Client: What surface does this nanobody cover on its target, a GNAT family N-acetyltransferase?

The target sequence is: MEIRRLPATAAAAERYARALWLPYHRDLAAAVEAHALADRPDEELIAAEAEFRLDLLREDADRRLWVVAVDPEVAPADVDSEALDPESPDPEAPAPVGVPDPDRGLVAFVSTSVDACPEVFDRLDRLVVGDIYVDESYRGTGLADQLLERAAADAREQGCDELRLDVDVDNERATAFYEKRGFEPYRKQLTREVE

The starting nanobody is: QVQLQESGGGLVQPGGSLRLSCAASGFKLRLYNMSWVRQAPGEGREWVSYISGDGLITYYADSVKGRFTIARDNVKNTLYLLMDSLKSDDTAVYYCARSYTESALGYLPGTLDVWGQGTQVTVSS

Structure prediction before any mutation:
């Protein structure tokens, strides 16, 4: 089992889009109407996302994807997530980058991006944790925790002093998960209907 | 230098139409989620719409569904809001704003890190 930074190649982008992005967004669209996908065949959605993802990874090194690959011969219940080492021990060594072995299955990911403090302010730089997804068969195995630790390591590597994320107020499961891991509410957005 | 500049606002009668434009410079629009946010006089900011970087996800606030359309032109590096069937309640300053792809959870306009100056839309008989 391995965590790797997704490289900026067409093959990696397509593999991510097919194995992780599409299942994730199908789940999200079922749970949250605001995330409804365009009504297109799967192969068209995959191709569009793969093209976008490749473009993004080539153009912006501060926006990263971290993927988990597992041996398909190991049952999900037998996965030892604690054998993953999400931290980079040497700040001069590159983060583990590369397409996971094509014989391994991609089962989880986390996205990260830098939110740098504007020069006129005196706050810390923050790493934004975007999406976290774990394939249904691998949920409850500790992979989400390892992905958060990878994000924390990425924050340290990129000179960020805290993690930040947004979660829907109605998403009680995600809220509980993050609260257990030391996240606290920082800001609320409020809405009001106008008649 | 990263900038967003809105245009296309103005005075329009109820039932009329406007097309707002948001020209992006210093970054590639196609790599980000983009939002329209509006602020009526004396009110807080209201998230109106967004479109994902890959163009596969669009969202509209209930108050504008069926009347407004968000679109982007990656060649011109410009975001649009097509507004039809305008009502007096649509009177506001309209801002375009940029967010990271990872911030499109729910219909909250996640981290909006770059904002335009705004363009005034006034709907009045």
């Amino acid at each position: 089992m391995e965590i790797r930074r997704l490289p900026a190649t067409a093959a990696a982008a397509e593999r991510y889009a097919r194995a992780l992005w599409l299942p994730y967004h199908r789940d999200l669209a079922a749970a949250v109407e605001a995330h409804a996908l365009a009504d297109r065949p799967d192969e068209e959605l995959i191709a569009a996302e793969a093209e976008f993802r490749l473009d993004l990874l080539r153009e912006d090194a501060d926006r990263r994807l971290w993927v988990v690959a597992v041996d398909p011969e190991v049952a999900p219940a037998d996965v030892d997530s604690e054998a993953l080492d999400p931290e980079s021990p040497d700040p001069e060594a590159p983060a583990p980058v590369g397409v996971p072995d094509p014989d391994r299955g991609l089962v989880a990911f986390v996205s990260t991006s830098v939110d740098a403090c504007p020069e006129v302010f005196d706050r810390l730089d923050r790493l934004v944790v975007g999406d976290i997804y774990v394939d249904e068969s691998y949920r409850g195995t500790g992979l989400a925790d390892q992905l958060l630790e990878r994000a924390a390591a990425d924050a340290r590597e990129q000179g960020c002093d805290e993690l930040r994320l947004d979660v829907d107020v109605d998403n009680e499961r995600a809220t509980a998960f993050y609260e257990k891991r030391g996240f606290e509410p920082y800001r609320k957005q409020l809405t009001r209907e106008v008649e | 230098q990263v900038q967003l500049q809105e245009s296309g606002g103005g005075l329009v009668q109820p039932g009329g139409s406007l097309r707002l434009s948001c020209a992006a410079s210093g970054f590639k629009l196609r790599l980000y989620n983009m939002s329209w946010v509006r602020q009526a006089p004396g009110e807080g900011r209201e998230w109106v719409s967004y479109i994902s970087g890959d163009g596969l996800i669009t969202y509209y606030a209930d108050s504008v569904k069926g009347r407004f359309t968000i679109a982007r032109d990656n060649v011109k590096n410009t975001l649009y809001l097509l507004m039809d069937s305008l009502k007096s309640d649509d009177t506001a300053v309209y801002y375009c704003a940029r967010s990271y792809t990872e911030s499109a959870l729910g219909y909250l306009p996640g981290t909006l890190d770059v904002w335009g100056q705004g363009t005034q839309v006034t709907v009045s008989s």

Consultant: It covers a helical face with acidic and hydrophobic side chains, a loop and nearby strands. All structures and binding changes here are computed, not measured. With each chain numbered sequentially, CDR1 meets target Asp55, Leu56 and Glu59, CDR2 follows the loop around target His35, and CDR3 reaches the strands near target Val128.

Client: What do I57H in CDR2 and P109N and G110Q in CDR3 do?

Consultant: The predicted effect is negative. Binder Ile57 rests against target His35 and Leu37, where a more polar histidine may fit less well, while Pro109 and Gly110 offer little contact. The variant cannot be placed reliably, so the cause is uncertain.

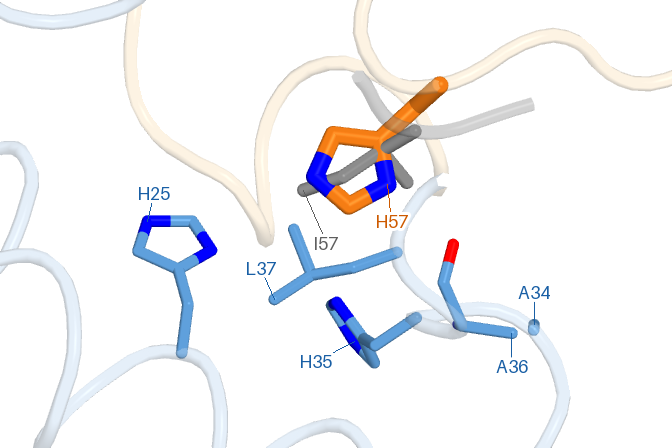
I57H is shown near target His35 and Leu37, with the old side chain gray, the new one orange and target residues blue. These views use one predicted model apiece and draw its polar contacts as dashes; the description keeps to bonds found in a majority of the models.

Client: And D54L with Y59F, both in CDR2?

Consultant: This variant is predicted to bind far worse. Binder Asp54 lies against target Phe52, near the like-charged Glu49, and Tyr59 touches target Ala34. Both substitutions remove polar groups that may matter, but no dependable structure emerges to show it.

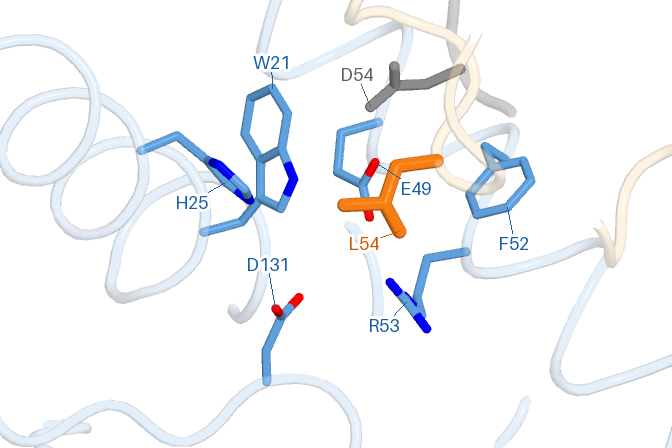
D54L is shown with target Glu49 and Phe52.

Client: What about Y59R, with E102Y and L108G in CDR3?

Consultant: They are predicted to diminish binding sharply. The binder gives up the ring lying against target Ala34, whereas Glu102 and Leu108 only graze the strands beforehand. The new arrangement is unresolved, and the start remains the working design.

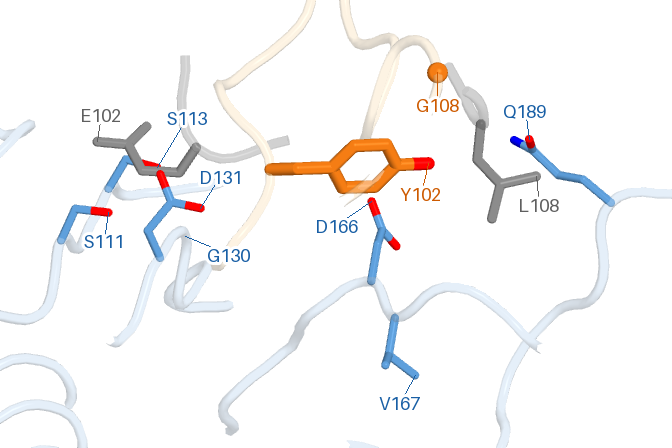
E102Y and L108G are laid onto the earlier design's pose, near target Ser111, Asp131 and Val167.

Client: How do L31F, T58Y and A104F fare, one in each CDR?

Consultant: Together they are predicted to boost binding, and they enter the working design. Binder Phe31 keeps leucine's contacts and adds target Phe52. Tyr58 forms a backbone-to-backbone hydrogen bond with target Ala36. Phe104, where alanine has no steady partner, meets target His25 and His35 and bonds through its backbone to target Asp131. The larger rings plausibly fill open space, though none can be credited alone.

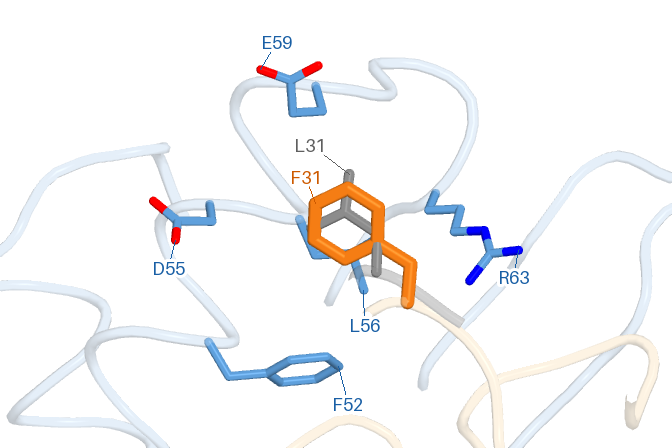
L31F is shown among target Phe52, Asp55, Leu56 and Glu59.

Client: What happens with Y100H and S103N in CDR3?

Consultant: The variant is predicted to bind more tightly and becomes the working design. Binder His100 stays against target Asp115 and Val128, hydrogen bonding to target Ser113 instead of the Val114 backbone. Asn103 loses serine's bond to target Ser111 and its contact with Gly130, so histidine seems the likelier contributor.

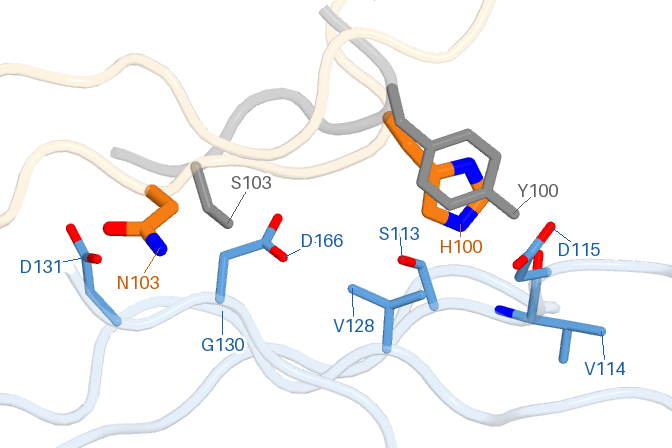
Y100H and S103N appear with target Ser113, Val128 and Gly130.

Client: And F31R, L56Q and G106V?

Consultant: The predicted effect is strongly negative. Binder Phe31 covers target Leu56, and the binder's own Leu56 nestles among target Trp21, Leu45 and Ala48. Charged or polar replacements probably suit these hydrophobic patches poorly, though the variant has no trustworthy placement. Binder Gly106 makes little contact beforehand.

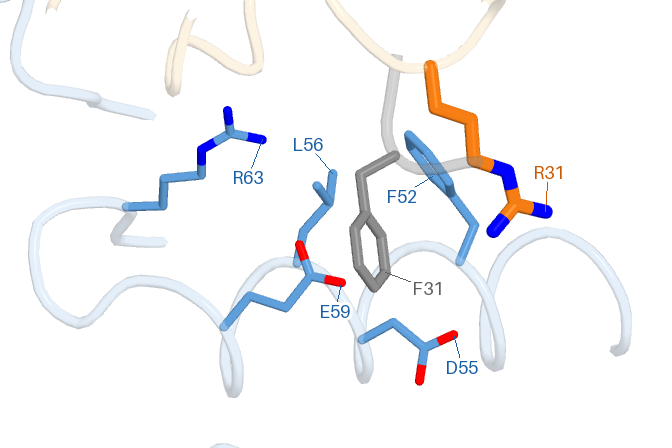
F31R is shown beside target Asp55, Leu56 and Glu59.

Client: What comes of T101F and G110K in CDR3?

Consultant: The nanobody is predicted to bind more weakly. Its Phe101 extends beyond threonine's partner, target Val128, and Lys110 adds a salt bridge to target Asp168 that glycine cannot make. However, binder Glu102 loses its salt bridge to target Arg63, which may outweigh those gains.

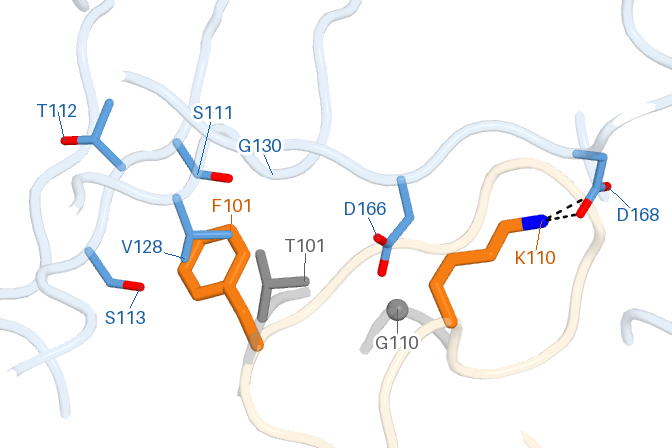
T101F and G110K appear with target Val128, Asp166 and Asp168.

Client: Suppose F31L, Y58T and H100Y restore those starting residues?

Consultant: That is predicted to diminish binding. Binder Leu31 keeps the helix contacts but loses the backbone bond to target Arg63, which Tyr100 now makes while giving up histidine's bond to target Ser113. Thr58 retains the bond to target Ala36, so that bond needs no tyrosine. No single cause stands out.

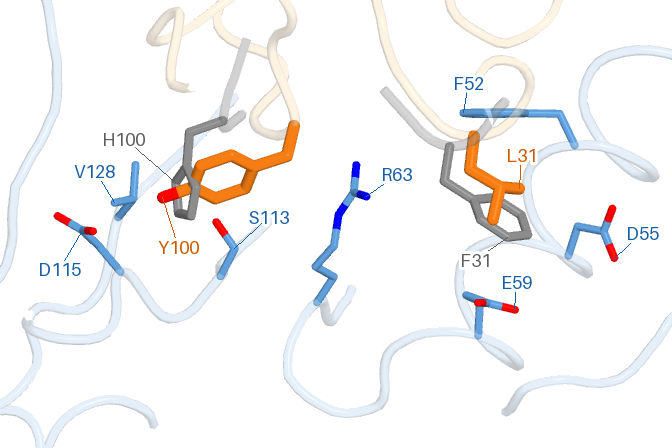
F31L and H100Y are shown with target Glu59, Arg63 and Ser113.

Client: How about R30Q, I57L and G106H?

Consultant: This variant is predicted to bind much more weakly. In CDR1, Gln30 forfeits arginine's salt bridge to target Asp55. Binder Leu57 keeps isoleucine's partners and His106 remains peripheral, so the lost charge pair is the likeliest explanation. Binder Glu102 also ends up near the like-charged target Asp131.

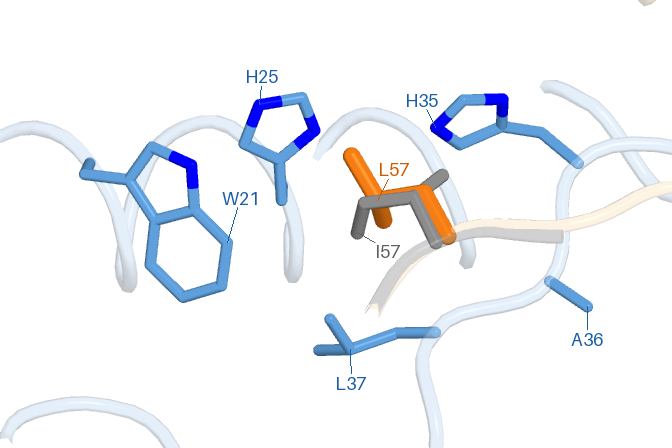
I57L is shown against target His25, His35 and Leu37.

Client: What do Y32W, G53W and I57H give?

Consultant: A large negative predicted effect. Binder Tyr32 and Gly53 only brush target Arg63 and Phe52, respectively. Tryptophans may crowd those spots, and histidine again replaces the hydrophobic Ile57, but the variant's position is too uncertain to tell.

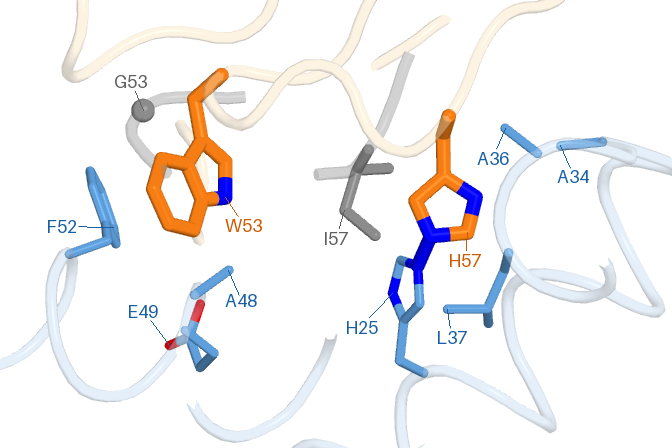
I57H and G53W appear near target Leu37, Glu49 and Phe52.

Client: And D54N, N103S and P109L?

Consultant: The predicted effect is positive, and all three join the working design. Binder Asn54 keeps its contact with target Phe52 and hydrogen bonds to target Glu49, plausibly turning repulsion into attraction. The earlier leucine also removes the charge but cannot offer that bond. Ser103 regains target Gly130, while Leu109 just skims target Gln189.

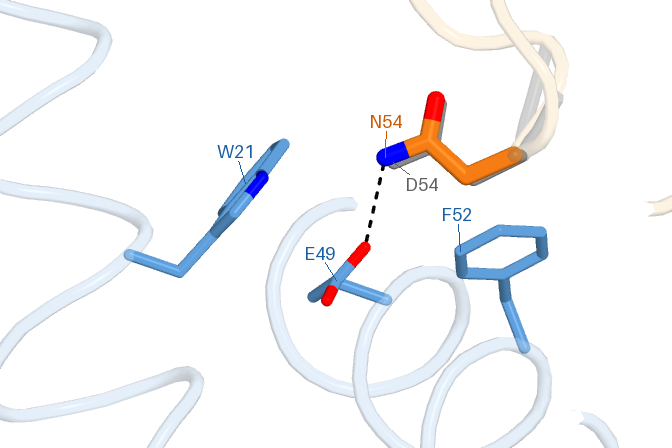
D54N is shown with target Trp21, Glu49 and Phe52.

Client: What is the effect of G53M with H100E?

Consultant: The pair is predicted to diminish binding. Binder Met53 makes fuller contact with target Phe52, and Glu100 trades histidine's current partners, target Val128 and Asp166, for salt bridges to target Arg164 and Arg187. The cost may lie elsewhere: binder Glu102 loses its bridge to target Arg53, and Leu105 leaves target Asp166 and Val167.

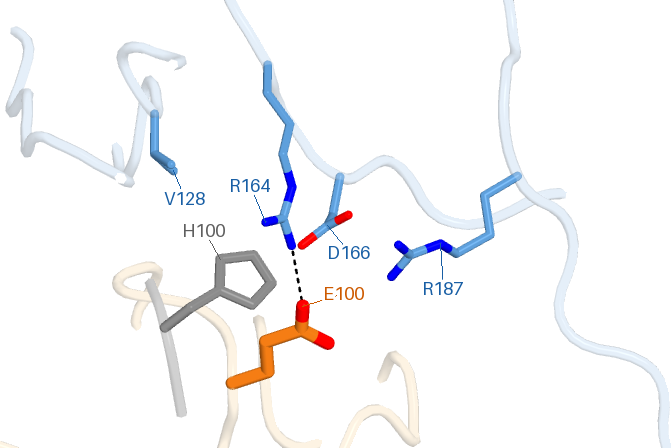
H100E is shown among target Val128, Arg164, Asp166 and Arg187.

Client: What about F31L, H100Y and F104A?

Consultant: Predicted binding is essentially unchanged, and the working design stays. Binder Leu31 loses target Phe52, and Ala104 loses target Leu28 and His35, but both keep their backbone hydrogen bonds. Tyr100 matches histidine's contacts. In this setting, the two phenylalanine rings appear dispensable.

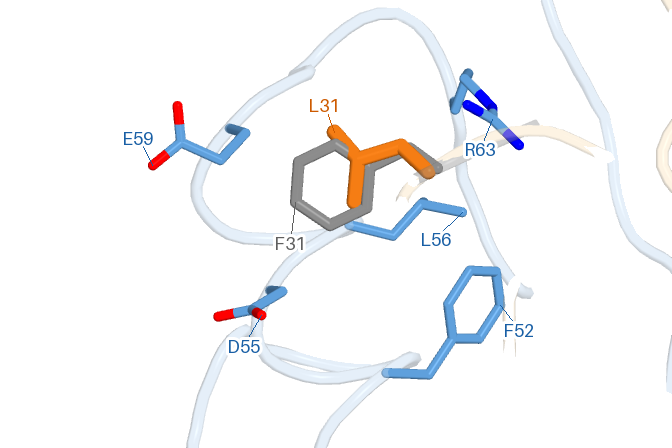
F31L appears beside target Phe52, Leu56 and Arg63.

Client: How do L56F and G110T fare?

Consultant: The variant is predicted to bind worse. Binder Phe56 loses leucine's contact with target Trp21 and reaches target Arg40 and Glu44, suggesting a poorer fit for the ring. Thr110 touches target Gln189 but lacks glycine's backbone bond to target Arg187. Either could be responsible.

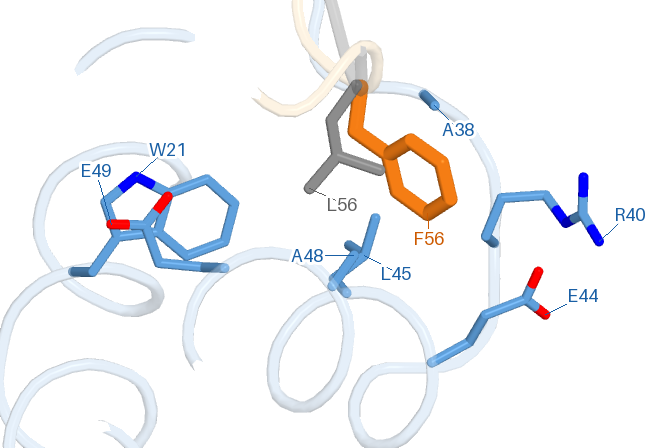
L56F is shown with target Trp21, Arg40, Glu44 and Leu45.

Client: And F31V with S103N?

Consultant: Their predicted effect is negative. The binder's shorter Val31 misses target Phe52 and Glu59. Asn103 keeps target Gly130 and bonds to the backbone of target Asp166, while binder His100 loses its bond to that residue. Asn103 also occurs in an earlier improvement, so valine is the likelier liability, though this is not isolated.

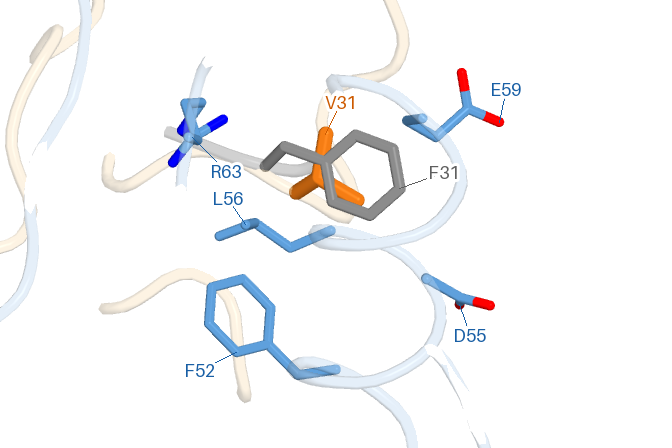
F31V appears with target Phe52, Asp55, Leu56 and Glu59.

Client: Which design comes out best overall?

Consultant: The one carrying L31F, D54N, T58Y, Y100H, A104F and P109L. It is predicted to bind far better than the start, with a confidently modelled interface.

Its sequence is: QVQLQESGGGLVQPGGSLRLSCAASGFKLRFYNMSWVRQAPGEGREWVSYISGNGLIYYYADSVKGRFTIARDNVKNTLYLLMDSLKSDDTAVYYCARSHTESFLGYLLGTLDVWGQGTQVTVSS

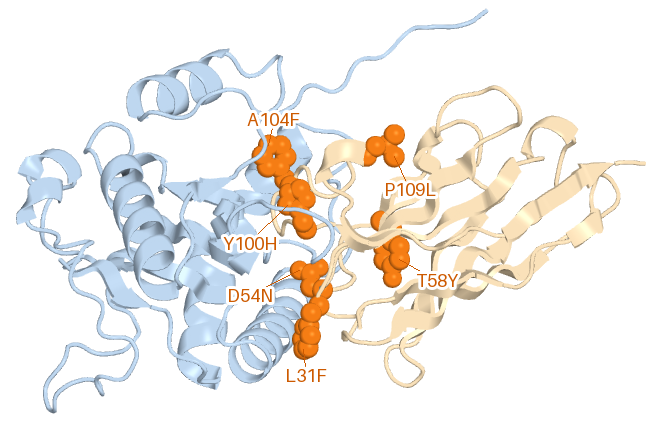
The whole final complex is shown with the target pale blue, the binder pale orange and side chains that differ from the start as orange spheres.

Client: So what does this target want from a binder?

Consultant: Along the acidic helix, the predictions favor positive charges, with binder Lys28 and Arg30 facing target Glu59 and Asp55, plus phenylalanine or leucine at binder position 31. In CDR2 they favor a neutral hydrogen bond donor at 54 opposite target Glu49, leucine at 56 against target Trp21, and an aliphatic residue at 57 and tyrosine at 59 along the target loop.

In CDR3 they favor Glu102 paired with target Arg53 and Arg63, histidine or tyrosine at 100, Leu105 against target Val167, and glycine at 110. Because substitutions come in groups, these preferences are inferences. The predictions argue against removing the charge at binder position 30, placing polar residues at 31, 56 or 57, enlarging the glycines at 53, 106 and 110, and gaining new salt bridges at the expense of existing ones.